The binder covered a largely helical surface on the GGDEF domain of the diguanylate cyclase VdcA from Vibrio cholerae O1, where exposed leucines lie among charged side chains and flanking loops add hydrophobic patches.

Target sequence: QQVSLIMLDIDHFKALNDNYGHLFGDQIIRAIAKRLQSLCRDGVTAYRYGGEEFALIAPHKSLRIARQFAESVRRSIEKLTVKDRRSGQSVGSITASFGVVEKIEGDSLESLIGRADGLLYEAKNLGRNRVMPL

Starting antibody Fv: VH: QVQLVQSGAEVKKPGASVKVSCKAFGYTFTEHSMHWVRQAPGQGLEWVGWILPYNGNTNYAQKFQGRVTMTRDTSISTAYMELSRLRSDDTAVYYCARGDPNLQAFDIWGQGTMVTVSS VL: DIQMTQSPSSVSASVGDRVTIACRASESVNGLLNWYQQRPGKAPQLLIYAASILQSGVPSRFSGSGSGTDFTLTINSLQPEDFATYYCQQYNKGRATFGGGTKLEIK

Numbering is sequential along each chain. Binder residues are marked HC (heavy chain) or LC (light chain), and unmarked residues belong to the target. All structures and binding effects are model predictions, which experiments might contradict.

The first mutant, HC Tyr54Leu with HC Asn102Ser, was predicted to boost binding over the starting design and became the current lead. The leucine still lay against Leu126, now joined by HC Asn55. The serine kept a hydrogen bond to Arg115, which used the binder's backbone and so did not require asparagine.

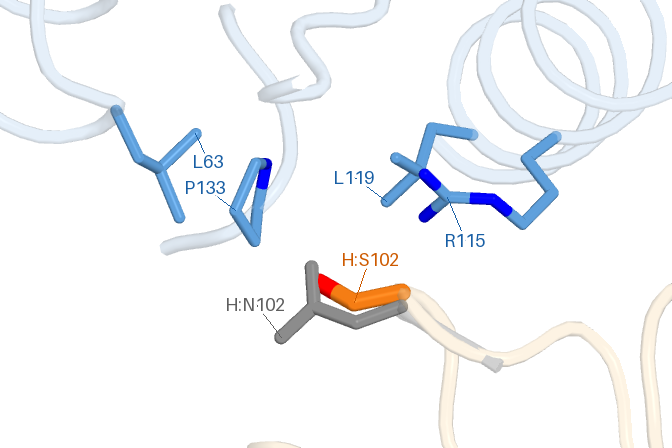
HC Asn102Ser near Arg115 and Leu119, with the old side chain gray, the new one orange and target residues blue. These views use one predicted model apiece and draw its polar contacts as dashes; the text goes by what most predictions agree on, which may be fewer bonds.

Combining HC Glu31Asp, HC Leu52His and HC Leu103Glu weakened the modelled interaction. The shorter aspartate barely reached Leu134, and although the histidine hydrogen-bonded to Glu122, HC Gln104 lost its own bond there and its packing on Arg115. The new glutamate only grazed Arg115, forming no salt bridge.

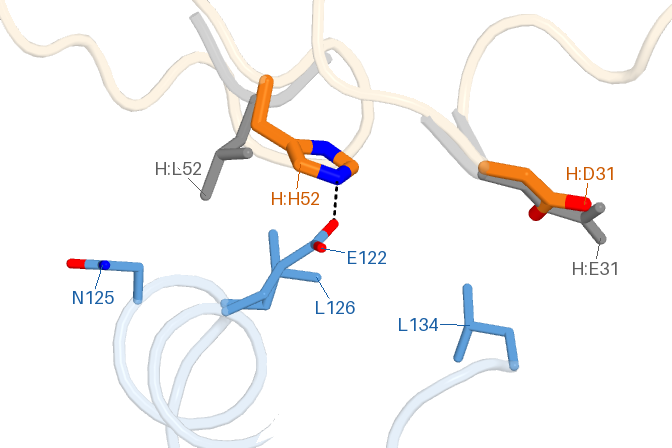
HC Leu52His and HC Glu31Asp with Glu122, Leu126 and Leu134.

HC Leu54Asp with LC Ile53Asn was predicted to diminish binding sharply. The aspartate remained against Leu126, while the asparagine stayed on Ile104 and bonded to the Gly106 backbone. Both changes put polar groups against hydrophobic side chains, where shedding water probably cost more than the new hydrogen bonds repaid.

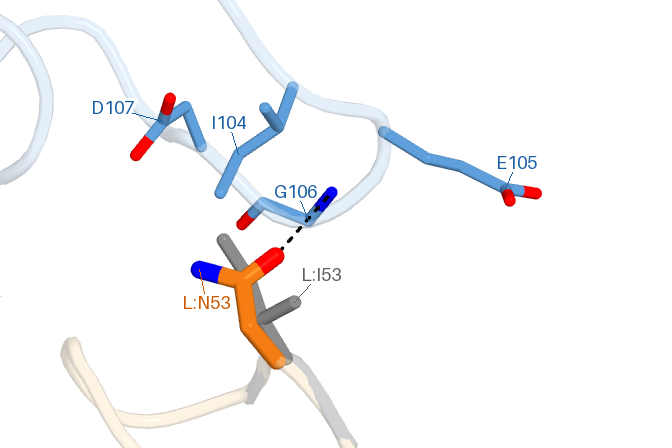
LC Ile53Asn beside the loop from Ile104 to Asp107.

With HC Asn55Arg and HC Leu103Asp, the modelled interaction became far weaker. The asparagine had bonded to the Asn125 backbone and touched Leu126, a fit that a long arginine might not reproduce. The mutant could not be placed reliably, however, so the cause remained uncertain.

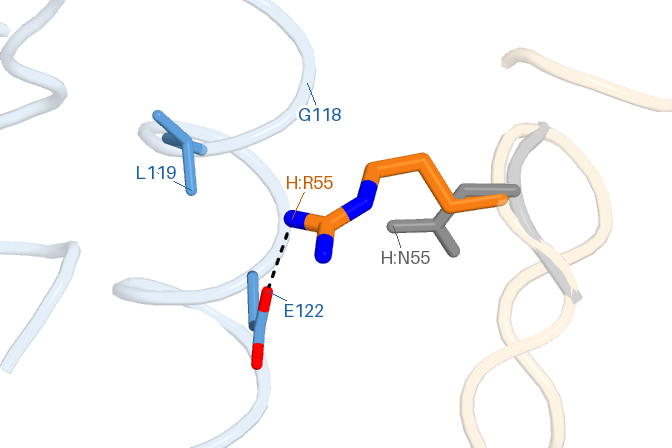
HC Asn55Arg, with the old binder laid onto the new pose and Gly118, Leu119 and Glu122 drawn.

HC Glu31Asp and HC Leu52His returned alongside HC Gly99Leu, and the modelled interaction got stronger, making this the current lead. The histidine packed against Leu126, the new leucine brushed Glu122, and LC Leu32 gained contact with Ser111. Since the first two changes had appeared in a weaker mutant, the difference lay in adding HC Leu99, retaining HC Leu103, or both.

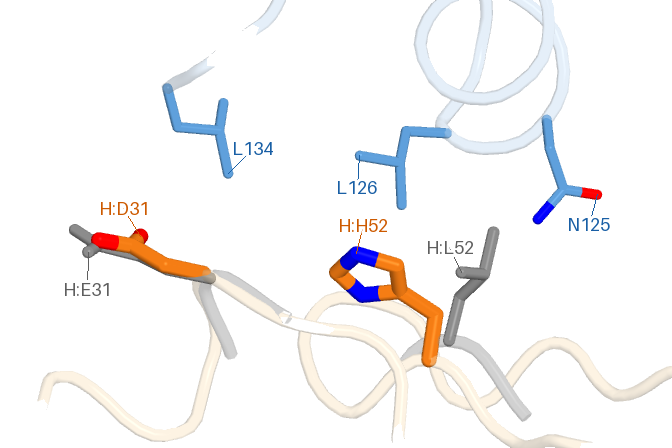
HC Leu52His and HC Glu31Asp with Asn125, Leu126 and Leu134.

HC Pro101Ala with HC Gln104Arg left predicted binding essentially unchanged and was not kept. The arginine formed a salt bridge with Glu122 and bonded to the Gly118 backbone, but alanine gave up most of proline's contact with Leu119. Packing on Tyr121 and Asn125 also fell away, so gains and losses may have cancelled.

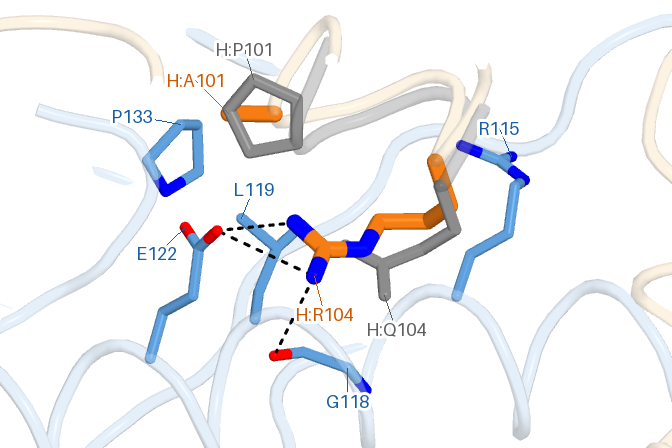
HC Gln104Arg and HC Pro101Ala with Gly118, Leu119 and Glu122.

A mutant carrying HC Leu54Trp, LC Ala50Ser and LC Gly94Tyr had much weaker predicted binding. The tryptophan stayed on Leu126 and the serine made only marginal contacts. The tyrosine bonded to Asp117 and packed against Tyr121, where LC Lys93 lost its packing. These largely favorable-looking contacts did not explain so large a decline.

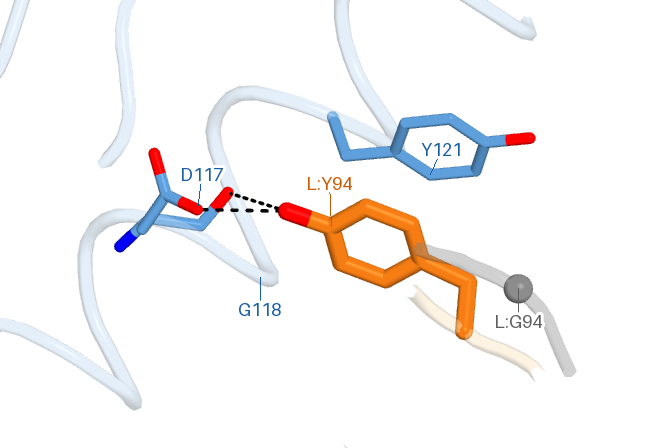
LC Gly94Tyr with Asp117, Gly118 and Tyr121.

Together, LC Leu32Ser, LC Ile53Tyr and LC Lys93Met greatly weakened the modelled interaction. The original side chains had rested on three separate patches, around Gly114, Ile104 and Tyr121 respectively. Altering them all may have unseated the light chain, but no dependable pose emerged to confirm this.

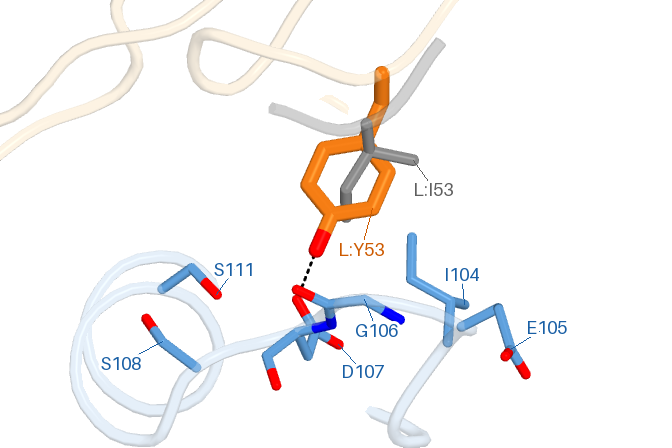
LC Ile53Tyr with Ile104, Gly106 and Asp107.

HC Pro101Leu with HC Gln104Met was predicted to diminish binding. Both new side chains lay against Leu119, a reasonable hydrophobic match, but methionine lacked glutamine's contact with Arg115. LC Ser52 and LC Lys93 also lost contacts, suggesting a shift in how the binder sat.

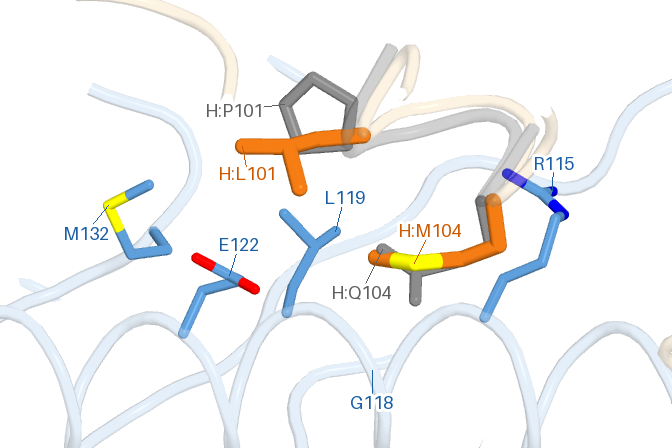
HC Gln104Met and HC Pro101Leu with Arg115, Leu119 and Glu122.

After HC Asp100Asn and LC Ser52Ala, the modelled interaction was slightly stronger, and this mutant became the current lead. HC position 100 made no steady target contact before or after, and the alanine gave up a hydrogen bond to the Gly106 backbone. The contacts did not explain the gain, though removing a negative charge may have suited a site with several acidic residues.

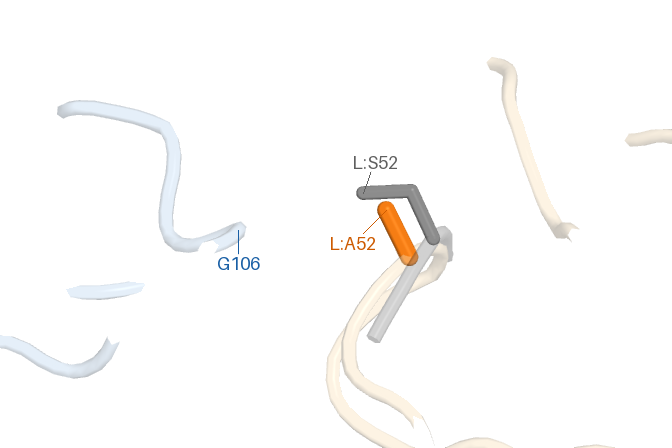
LC Ser52Ala beside Gly106.

Predicted binding fell with HC Asp31Arg, HC His52Met and HC Leu54Tyr. The arginine still touched Leu134 and the other two still touched Leu126, so the larger side chains found no new partners. Across the interface, LC Tyr49 lost its packing on Ile104, a possible contributor.

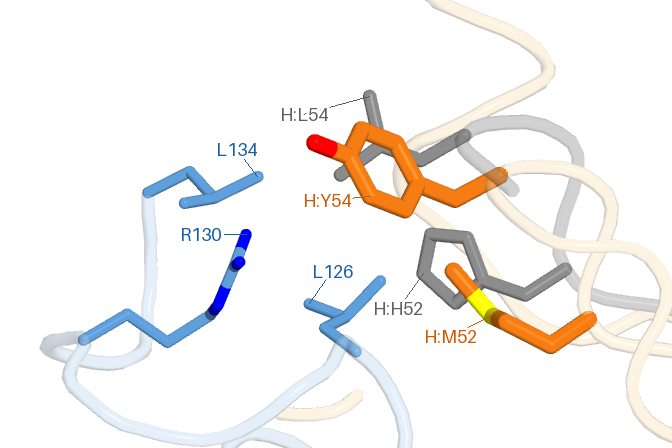
HC Leu54Tyr and HC His52Met with Leu126, Arg130 and Leu134.

The combination of HC Asp31Tyr, HC His52Tyr and HC Ser102Thr made the modelled interaction slightly weaker. All three positions kept their contacts, while HC Tyr52 added a hydrogen bond to Glu122 and threonine, with its extra methyl group, reached Pro133. Nothing in these additions accounted for the small decline.

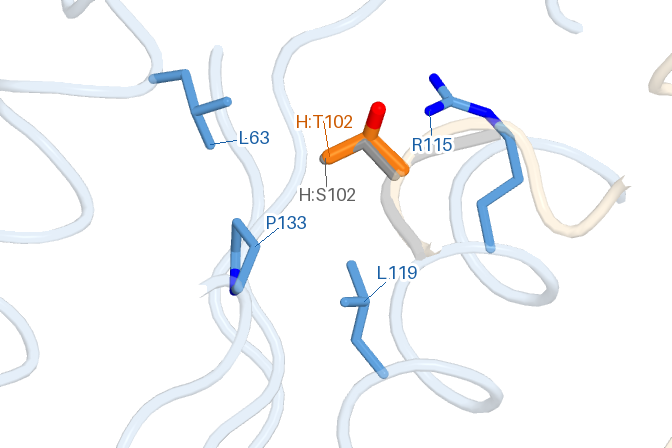
HC Ser102Thr with Arg115, Leu119 and Pro133.

HC Pro101Ser, HC Ser102Gln and HC Gln104Met were predicted to diminish binding slightly. The long glutamine reached Leu63 and the Val100 backbone, and methionine met Leu119. Serine, however, lost the packing of proline's nonpolar ring on Leu119 and Met132, which may have outweighed those gains.

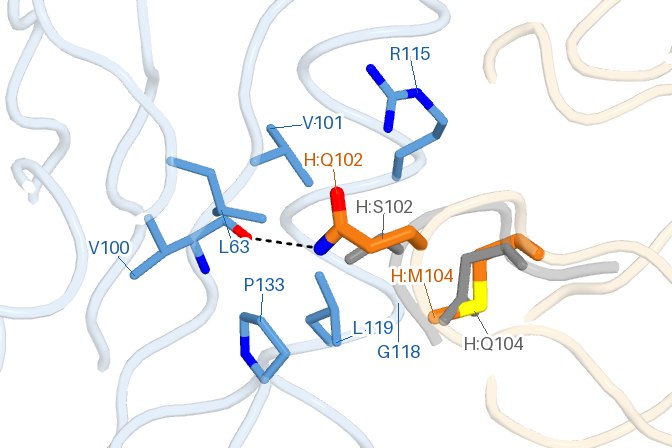
HC Ser102Gln and HC Gln104Met with Leu63, Val100 and Leu119.

Pairing HC His52Leu with HC Gln104Met made the modelled interaction far weaker. The restored leucine touched Asn125 as well as Leu126, and methionine again added Leu119, but HC Asn57 lost its hydrogen bond to the Asn125 backbone. Extra nonpolar contact may have been a poor exchange for that bond.

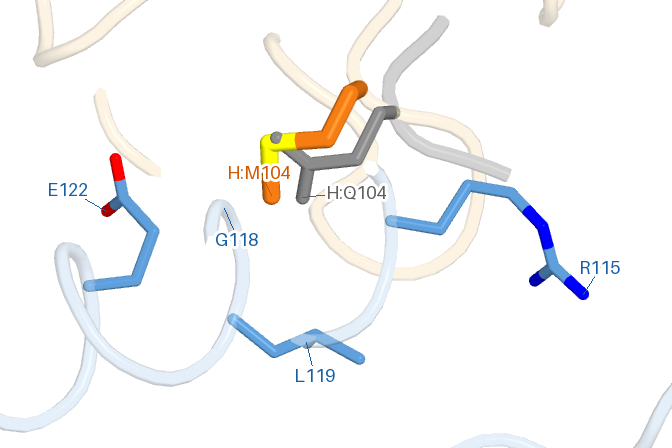
HC Gln104Met with Gly118, Leu119 and Glu122.

For HC His52Ile with HC Leu103Tyr, the prediction was diminished binding. The branched isoleucine lay against Asn125 instead of Leu126, and tyrosine, like leucine before it, scarcely met Arg115. HC Asn57 again lost its backbone bond, hinting that histidine better supported this loop's placement in the current lead.

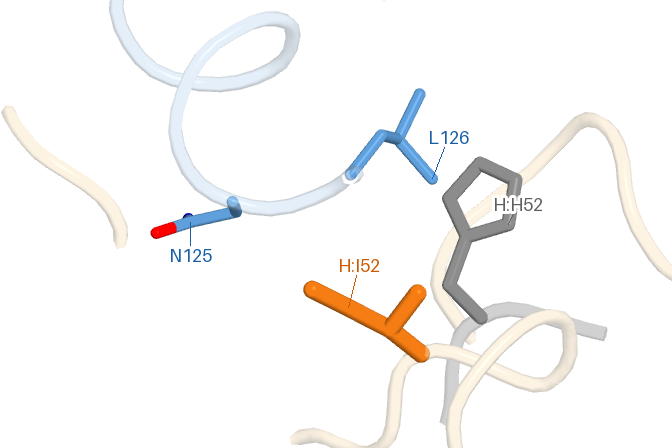
HC His52Ile with Asn125 and Leu126.

HC Ser102Thr with HC Gln104Met weakened the modelled interaction. Threonine preserved the backbone bond to Arg115 and methionine reached Leu119, but LC Lys93 lost its backbone bond to Tyr121. Every mutant containing this methionine had fared worse, suggesting that a polar side chain better suited a position near Arg115 and Glu122, although the change was never tested alone.

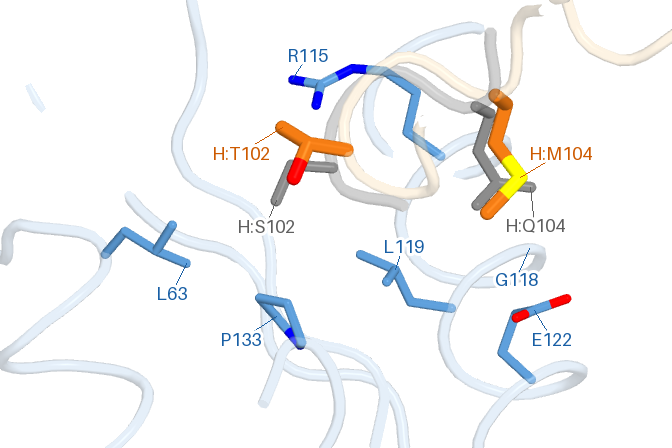
HC Gln104Met and HC Ser102Thr with Arg115, Gly118 and Leu119.

LC Ala50Gln with LC Ile53Lys was predicted to diminish binding greatly. Glutamine gained packing on Arg115, but lysine abandoned isoleucine's contacts with Ile104, Gly106 and Asp107 for Glu105, bonding to its backbone without a salt bridge. LC Tyr49 also left Ile104 and LC Lys93 left Tyr121, so lost nonpolar packing was a likely cause.

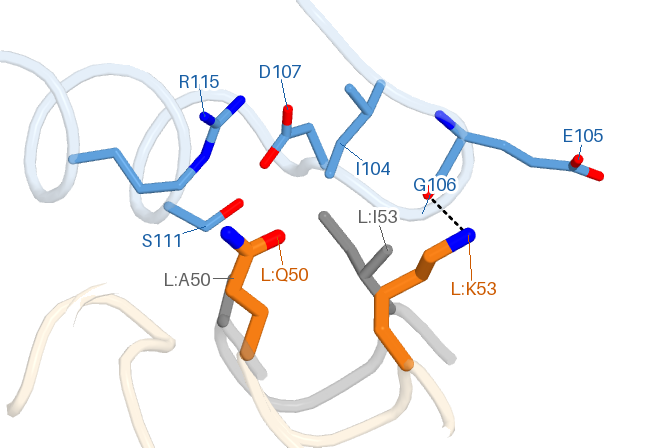
LC Ile53Lys and LC Ala50Gln with Ile104, Glu105 and Arg115.

The best design overall carried HC Glu31Asp, HC Leu52His, HC Tyr54Leu, HC Gly99Leu, HC Asp100Asn, HC Asn102Ser and LC Ser52Ala. Its interface was confidently modelled, and its predicted binding was far stronger than that of the starting design.

Final sequence: VH: QVQLVQSGAEVKKPGASVKVSCKAFGYTFTDHSMHWVRQAPGQGLEWVGWIHPLNGNTNYAQKFQGRVTMTRDTSISTAYMELSRLRSDDTAVYYCARLNPSLQAFDIWGQGTMVTVSS VL: DIQMTQSPSSVSASVGDRVTIACRASESVNGLLNWYQQRPGKAPQLLIYAAAILQSGVPSRFSGSGSGTDFTLTINSLQPEDFATYYCQQYNKGRATFGGGTKLEIK

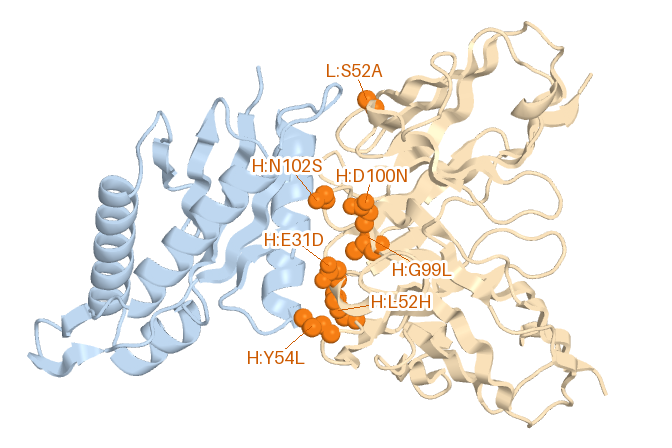
The final complex, with the target pale blue, the binder pale orange and side chains that differ from the start as orange spheres.

On this target, the predictions favored covering the exposed hydrophobic residues with moderately sized side chains: HC His52 and HC Leu54 on Leu126, HC Pro101 on Leu119 and Met132, and LC Ile53, assisted by LC Tyr49, on Ile104. LC Leu32 and LC Lys93 supplied packing around Gly114 and Tyr121. The favored polar arrangement had HC Asn55 and HC Asn57 bonding to the Asn125 backbone, a small HC Ser102 presenting its backbone to Arg115, and glutamine or arginine at HC position 104.

The predictions disfavored mutants with polar or charged replacements at LC position 53, aspartate or large aromatics at HC position 54, acids at HC position 103, or methionine at HC position 104. Because changes always came in groups, these preferences remain inferences. Added contacts often failed to improve predicted binding, especially when existing packing or backbone hydrogen bonds were lost.